The surface that this binder covered on the growth inhibitor PemK was mostly a patch of beta strands, where hydrophobic side chains lay beside arginines, with a helix and several loops around the rim. The binder was a 93-residue minibinder. All the structures and binding outcomes that follow were computed predictions, not measurements.

The target sequence: MEDVPDALPGALPGALPSPGDIVWCHFPNANPKDKTMKERPALVLSVMDETDPPRLRVAYGTTQKPRPVGRGQFLISRPAHLLQAGLADETRFSLTNVVVLDYTEHWFYPAPLAGGLRAATPKMGVLPAECMKDLERAAGEARLIPKK

The starting binder: MSEEEIRKILLEKAEKFIDENAEYLKEKFGADKKAVVEKLFTMFGGTALDAVLYKENEDGNEDKVAYVTVYADPEDVEDANIMLSYHPPEPKR

Here is the predicted structure of the unmutated complex.
Amino acid sequence: MEDVPDALPGALPGALPSPGDIVWCHFPNANPKDKTMKERPALVLSVMDETDPPRLRVAYGTTQKPRPVGRGQFLISRPAHLLQAGLADETRFSLTNVVVLDYTEHWFYPAPLAGGLRAATPKMGVLPAECMKDLERAAGEARLIPKK
Amino acid sequence: MSEEEIRKILLEKAEKFIDENAEYLKEKFGADKKAVVEKLFTMFGGTALDAVLYKENEDGNEDKVAYVTVYADPEDVEDANIMLSYHPPEPKR
């Protein structure tokens, strides 16, 4: 207790998210001229807990025009699934839009809750087990295969 | 199959992909160099390995820019999948 861990400025305290968690994070603009600050839900695919700060590999979701669902994408749409994932609206995740981010307050923010409230951590919920086949299909569709 | 045999197969696939797609990776990420992270990890319930791609910046230093992840069902490692992920620089204050 006497020693504070050697955390970099902006490091998040508390437990790391796990693979399968849905988290609230910053979405970097693809166009460097676009200065808009965007935040999106993201599905945690893997966790790199041996770095300081730790890193998360995430697939971003979007609630804007979530249909139709394209190659390498899947949709969470059923109300029970949305509740478990901590999502307010139908959300499409893309396995072709994957990033590795430092688990710091620069990238991950307290999750939004109903009534304008915020959670203590970035975690929104978890990917429902019923959605795992869709995730695996989308990941397979997004895979990069060498020609021939 | 042993962990070492799995690592060898995934490593060969990562290196082949990077060699065969070097121009694409340079165009997309500016990637000049690679290094393999030899520790296997779990992704999608299977076994995975990362190759980290680096760009030489104007200072002569090397910045991480992307990951080539090779992952497979441990019962079928020859049918491995490849995923790219971007490593953005941390925003400055």
């Amino acid at each position: 207790m006497e020693d504070v861990p050697d955390a970099l400025p902006g490091a998040l305290p508390g437990a790391l998210p796990s693979p399968g968690d849905i988290v609230w994070c910053h979405f970097p603009n693809a166009n460097p001229k676009d200065k808009t600050m965007k935040e999106r839900p993201a599905l945690v695919l893997s966790v790199m807990d041996e770095t300081d700060p730790p890193r998360l590999r995430v697939a971003y979701g979007t609630t804007q025009k979530p249909r139709p669902v394209g190659r390498g994408q899947f949709l969470i749409s059923r109300p029970a699934h949305l509740l478990q994932a901590g999502l307010a609206d139908e959300t499409r995740f893309s396995l072709t839009n994957v990033v590795v981010l430092d688990y710091t307050e620069h990238w991950f923010y307290p999750a939004p809750l109903a009534g304008g409230l915020r959670a203590a951590t970035p975690k929104m919920g978890v990917l429902p087990a019923e959605c795992m086949k869709d995730l695996e299909r989308a990941a397979g569709e997004a895979r990069l295969i060498p020609k021939k | 199959m042993s962990e070492e045999e799995i690592r060898k197969i995934l490593l060969e696939k990562a290196e082949k992909f990077i060699d065969e797609n070097a121009e694409y990776l340079k165009e997309k990420f500016g990637a000049d160099k690679k290094a393999v992270v030899e520790k296997l990890f779990t992704m999608f319930g299977g076994t995975a390995l990362d190759a980290v791609l680096y760009k030489e910046n104007e200072d002569g230093n090397e910045d991480k820019v992307a990951y080539v992840t090779v992952y497979a069902d441990p019962e079928d490692v020859e049918d491995a999948n490849i995923m790219l992920s971007y490593h953005p620089p941390e925003p400055k204050r």

Each step mutated the binder and compared the result with the working design, the best one so far.

## Step 1: T42S+Y67I

With T42S+Y67I, the binder was predicted to bind far worse. Its Y67 had lain against the target's M48 and V100 and hydrogen-bonded to R55, whereas isoleucine kept only V100. Binder position 42 also lost a faint contact with target S46. The shorter reach at 67 may have mattered, but the mutations could not be separated.

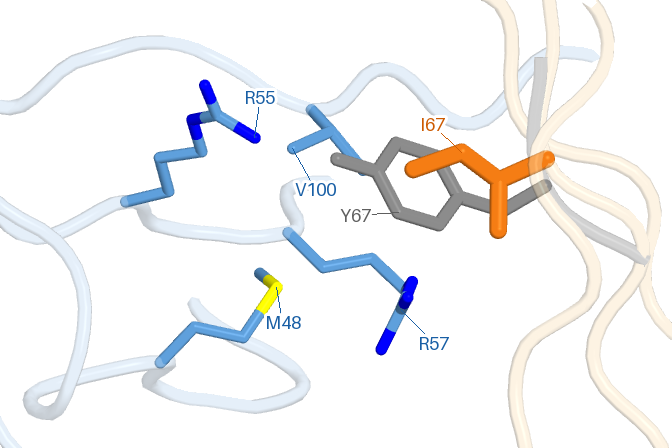
Y67I near target M48, R55, R57 and V100, with the old side chain gray, the new one orange and target residues blue. These views use one predicted model apiece and draw its polar contacts as dashes; only those that persist from model to model count as bonds in the text.

## Step 2: E56K+N81D+S85T

Predicted binding was much weaker after E56K+N81D+S85T. Locally, the changes looked reasonable: binder D81 formed salt bridges with target R143 and K147, and T85 kept serine's hydrogen bond to target R57. Position 56 stayed out of contact. However, the binder's F17 and I82 both lost hold of target L144, so the new charge pairs may have come at the expense of nearby packing.

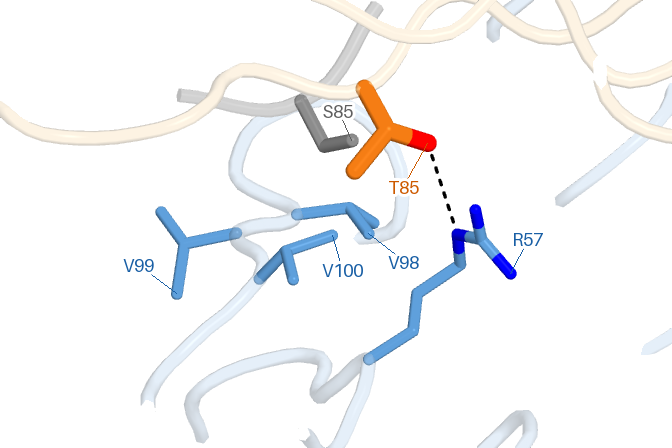
S85T beside target R57, V98, V99 and V100.

## Step 3: I82L

I82L left predicted binding about the same. Leucine kept the backbone hydrogen bond and packing with target L144, and also reached P146. Either hydrophobic shape seemed to serve, and I82 stayed.

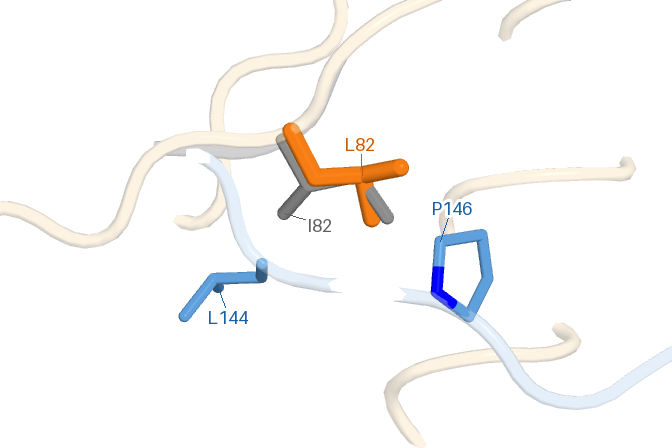
I82L with target L144 and P146.

## Step 4: K39N+Y71A+P88Y

The K39N+Y71A+P88Y design was predicted to bind much worse. At binder position 39, a salt bridge to target E50 became a hydrogen bond, and A71 no longer grazed target A139. Y88 added target P28 to proline's partners, L101 and W107, but contacts with target L144 and L45 were lost elsewhere. Giving up proline's rigidity may have unsettled the fit.

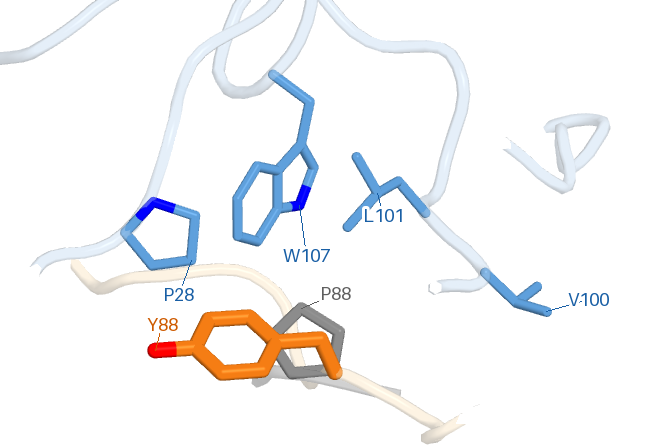
P88Y among target P28, V100, L101 and W107.

## Step 5: Y67T

Y67T was predicted to bind better and became the working design. Threonine gave up tyrosine's contacts with target M48, V100 and R55, and only brushed R57. Meanwhile binder H87 moved onto V100 and F17 onto target I145, while I82 lost its backbone bond to L144. The contacts did not clearly explain the gain, but losing the tyrosine could no longer account for step 1 by itself.

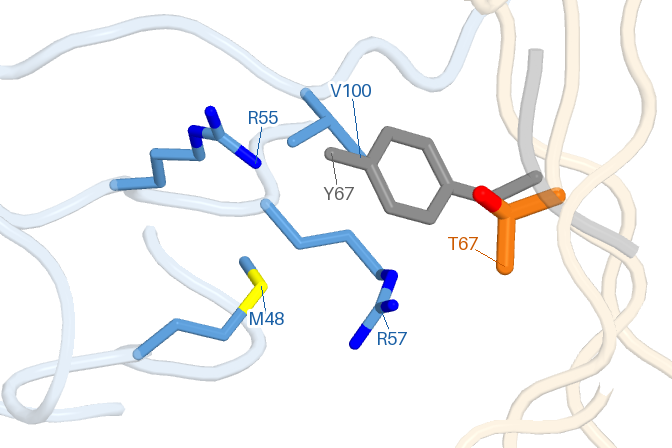
Y67T near target M48, R55, R57 and V100.

## Step 6: K64I+T67Y+H87K

Predicted binding grew stronger with K64I+T67Y+H87K, and this design was carried forward. The restored tyrosine regained its old contacts. I64 removed a positive charge near target R55, while K87 made a salt bridge with target D102, although it too lay close to R55. Lysine may have been better placed where an acidic partner was within reach, but no single mutation could take the credit.

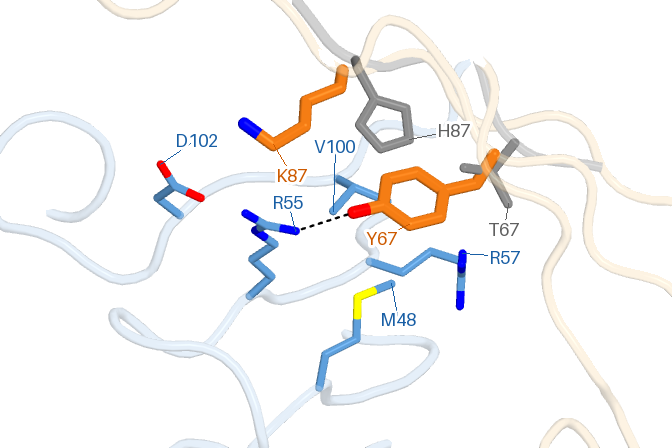
H87K and T67Y with target M48, R55, R57, V100 and D102.

## Step 7: L84I

L84I made no real difference to predicted binding. Both side chains rested on target L144, so moving the branch point apparently mattered little. The working design kept leucine.

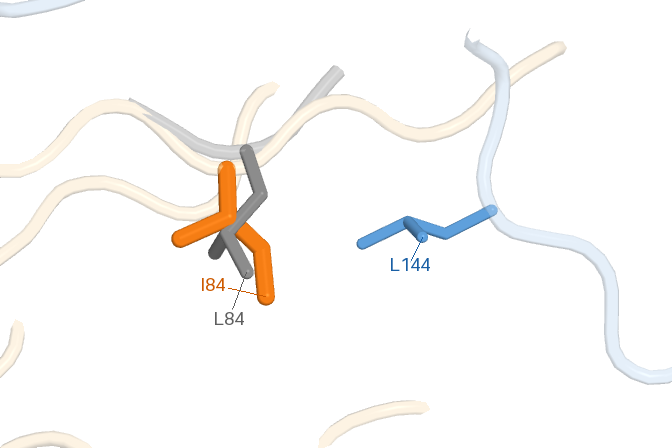
L84I next to target L144.

## Step 8: F17S+F44W+R93N

F17S+F44W+R93N weakened predicted binding. Binder W44 covered the same target residues as phenylalanine, L45, L135 and A139, and N93 only grazed target H106. The clearest loss was at binder position 17, where a small polar serine replaced a ring that had rested on target L144. That was a plausible cause, though tryptophan's bulk could also have contributed.

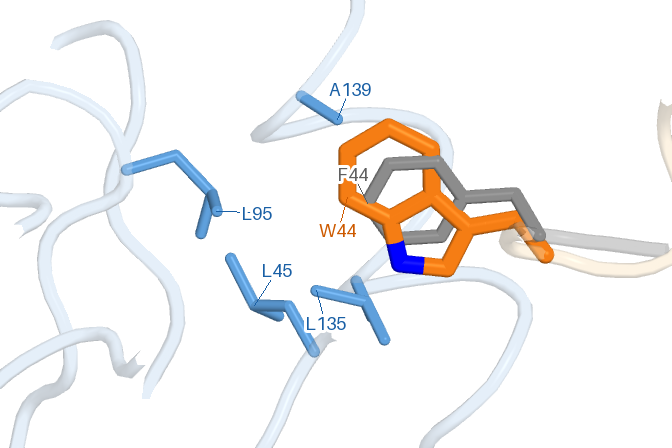
F44W against target L45, L95, L135 and A139.

## Step 9: Y71W+K87E

After Y71W+K87E, the binder was predicted to bind far worse. W71 sat more fully on target A139, and E87 exchanged the salt bridge with target D102 for one with R55. Those contacts looked favorable and left the drop unexplained, although a glutamate near the acidic D102 may have carried a cost.

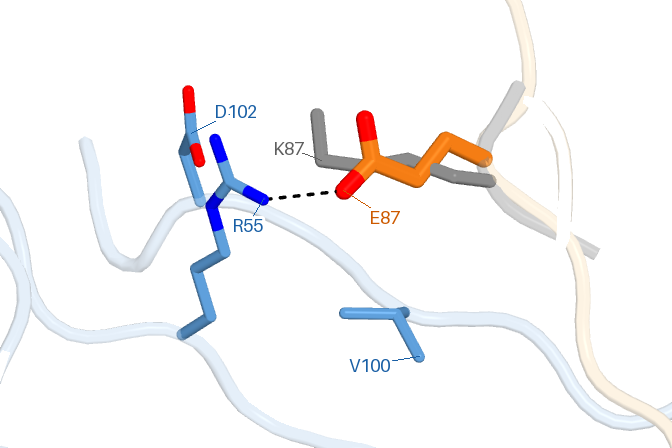
K87E with target R55, V100 and D102.

## Step 10: N21Q

For N21Q, predicted binding was essentially unchanged. Neither amide made lasting contact with the target from this spot on the binder's first helix, and asparagine was retained.

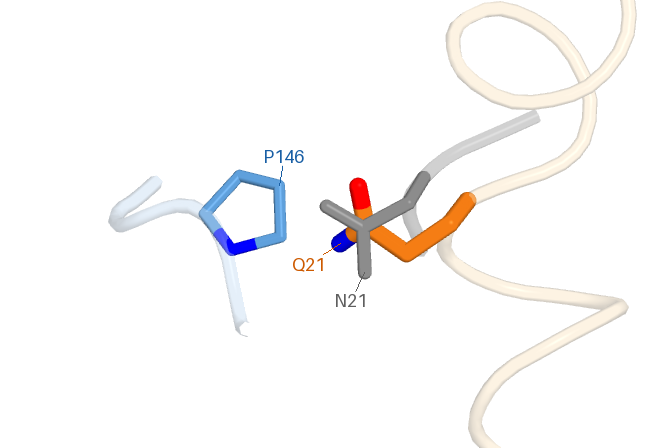
N21Q in the vicinity of target P146.

## Step 11: F17R+F44N+A80T

The F17R+F44N+A80T variant was predicted to bind worse. Binder R17 left target L144 and only skimmed I145 and K147. N44 kept target A139 but lost L45 and L135, and position 80 remained out of contact. Other binder residues picked up I145, yet this apparently did not make up for putting polar groups where aromatic rings had covered leucines.

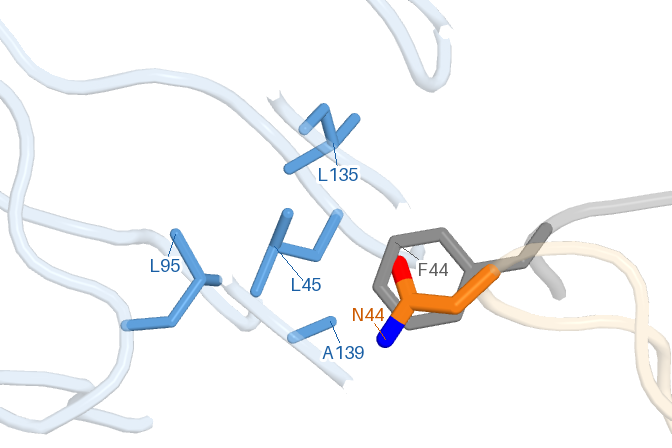
F44N facing target L45, L95, L135 and A139.

## Step 12: K39E

Predicted binding held about level with K39E. The charge reversal removed the salt bridge to target E50, while binder Y71 gained a hydrogen bond to the backbone of target A139. The bridge therefore seemed dispensable, and an unlikely sole cause of the drop in step 4. K39 stayed.

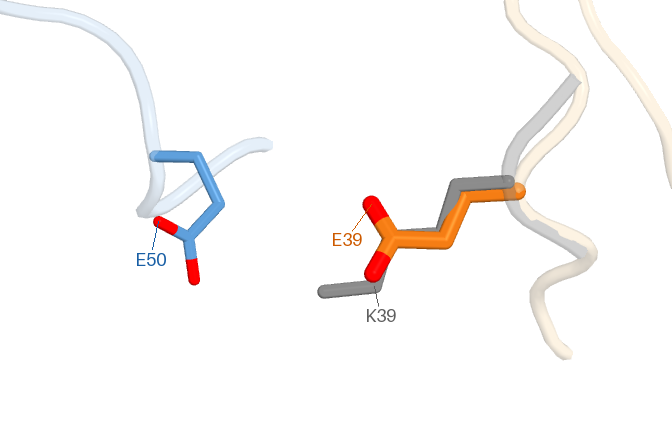
K39E and target E50.

## Step 13: D50L+Y71Q

D50L+Y71Q made predicted binding far weaker, and the binder could no longer be placed reliably on the target. Binder D50 had formed a salt bridge with target R57, which leucine could not supply, whereas Y71 had only light contact with target A139. That suggested the aspartate mattered, although every replacement of Y71 had also been part of a large decline.

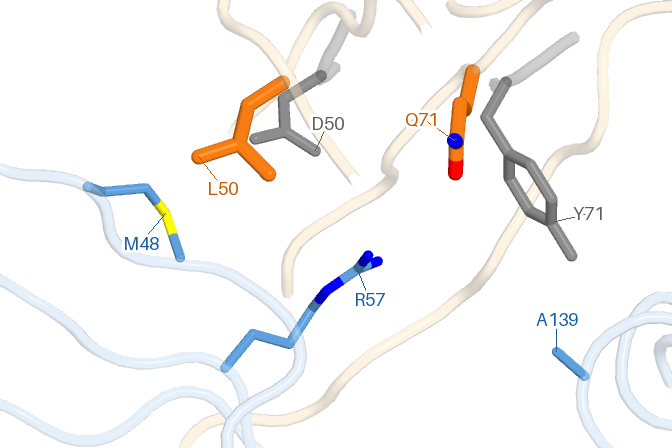
D50L and Y71Q with target M48, R57 and A139.

## Step 14: F41Q+E90M

With F41Q+E90M, predicted binding fell sharply. M90 removed a negative charge near target D102 and lay against H106. Binder position 41, however, left target S46 for P19 and a backbone hydrogen bond with V47, while binder M43 reached target P19 and G20. The binder had shifted, and the new contacts seemed a poor trade for the old arrangement.

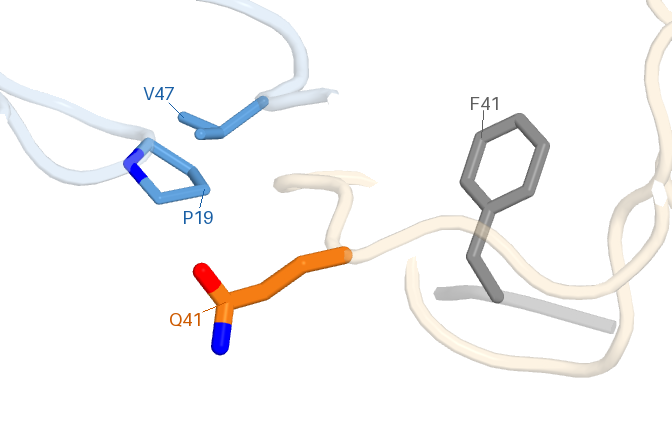
F41Q near target P19 and V47, with the old binder overlaid on the new pose.

## Step 15: D63V

D63V was predicted to bind about as well as the working design. Neither side chain engaged the target, which fitted the neutral result, and the mutation was not kept.

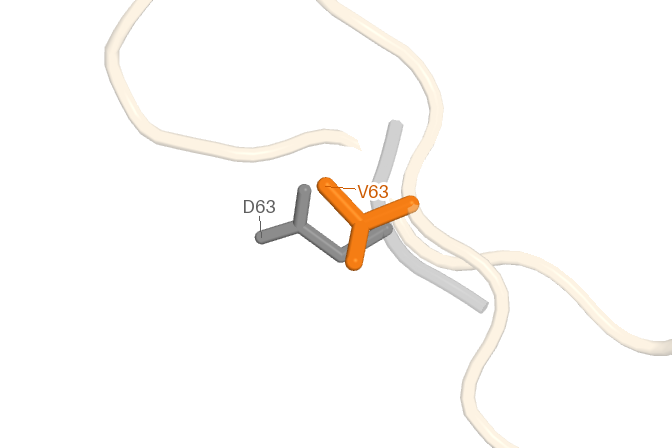
D63V, with no target residue close enough to be drawn.

## Step 16: K34F+L84F

K34F+L84F strengthened predicted binding and gave a new working design. Binder position 34 made no lasting target contact before or after, while F84 lay on target L144 as leucine had. The broader ring may have covered that leucine better, but an indirect effect of F34 on the binder's fold was also possible.

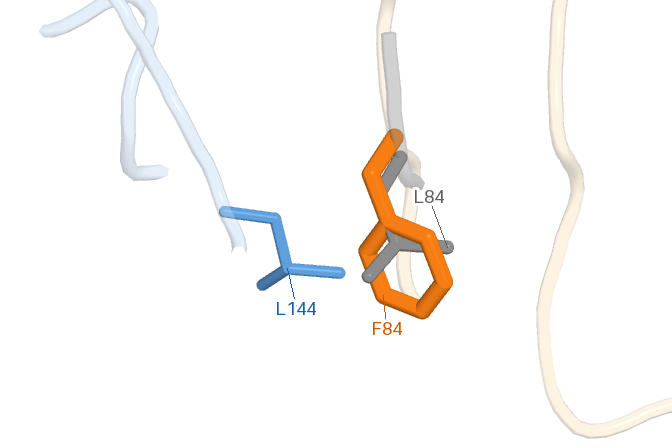
L84F against target L144.

## Step 17: M43L+L49P+V77P

Predicted binding was far weaker for M43L+L49P+V77P. Binder position 43 went from faint contacts to packing against target P19, G20, L45, M132 and L135, but its neighbor F44 lost L45. Neither proline engaged the target. Because proline lacks a backbone NH, P49 may have distorted its strand and helped shift the binder.

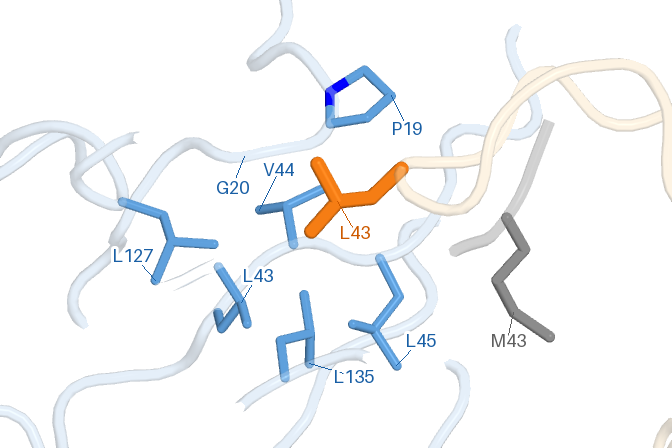
M43L among target P19, G20, L45 and L135, with the old binder overlaid on the new pose.

## Step 18: Y86M+P91L

Y86M+P91L was predicted to bind worse. M86 preserved the backbone hydrogen bonds to target V98 and V100. L91 still met target H26 and W107 but traded packing on H106 for a backbone hydrogen bond, and binder E90 lost its own bond to H106. A looser loop or the missing tyrosine ring could have been responsible.

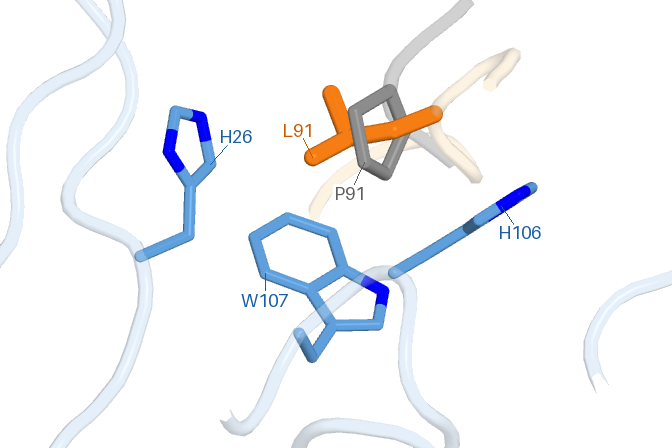
P91L beside target H26, H106 and W107.

## What this target wanted

The best design came from step 16 and was predicted to bind far better than the start. It carried K34F+K64I+L84F+H87K, with Y67 changed and then restored.

The final binder: MSEEEIRKILLEKAEKFIDENAEYLKEKFGADKFAVVEKLFTMFGGTALDAVLYKENEDGNEDIVAYVTVYADPEDVEDANIMFSYKPPEPKR

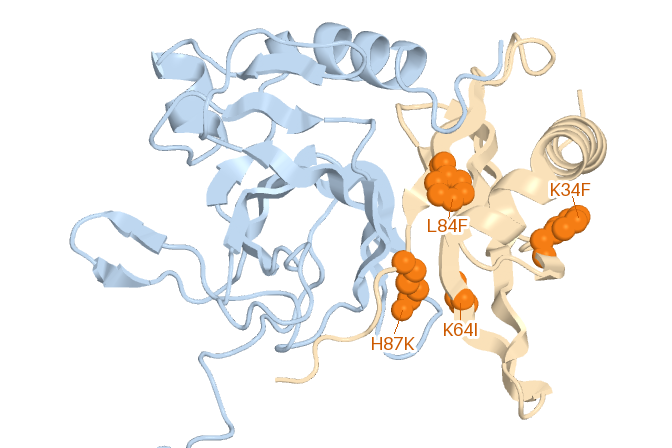
The final complex, with the target pale blue, the binder pale orange and side chains that differ from the start as orange spheres.

The predictions favored a binder strand paired with target V98 and V100 through the backbone of Y86, and an acidic D50 with the hydroxyls of T69 and S85 around target R57. Beside these, binder Y67 covered target M48 and V100, though threonine also served, and K87 paired with target D102.

Around that center, the favored designs put aromatic rings on hydrophobic patches: binder F44 on target L45, L135 and A139, F84 on L144, and F17 on I145. The binder's prolines at 88 and 91 rested against target W107. The salt bridge from binder K39, by contrast, appeared optional.

The predictions argued against polar replacements for binder F17, F41 or F44, removing D50 or Y71, an acid at 87, a proline within a strand, and replacing the loop prolines. Each of these came with other mutations, so the individual blame remained uncertain. New contacts alone were a poor guide, since several designs gained them while their predicted binding weakened.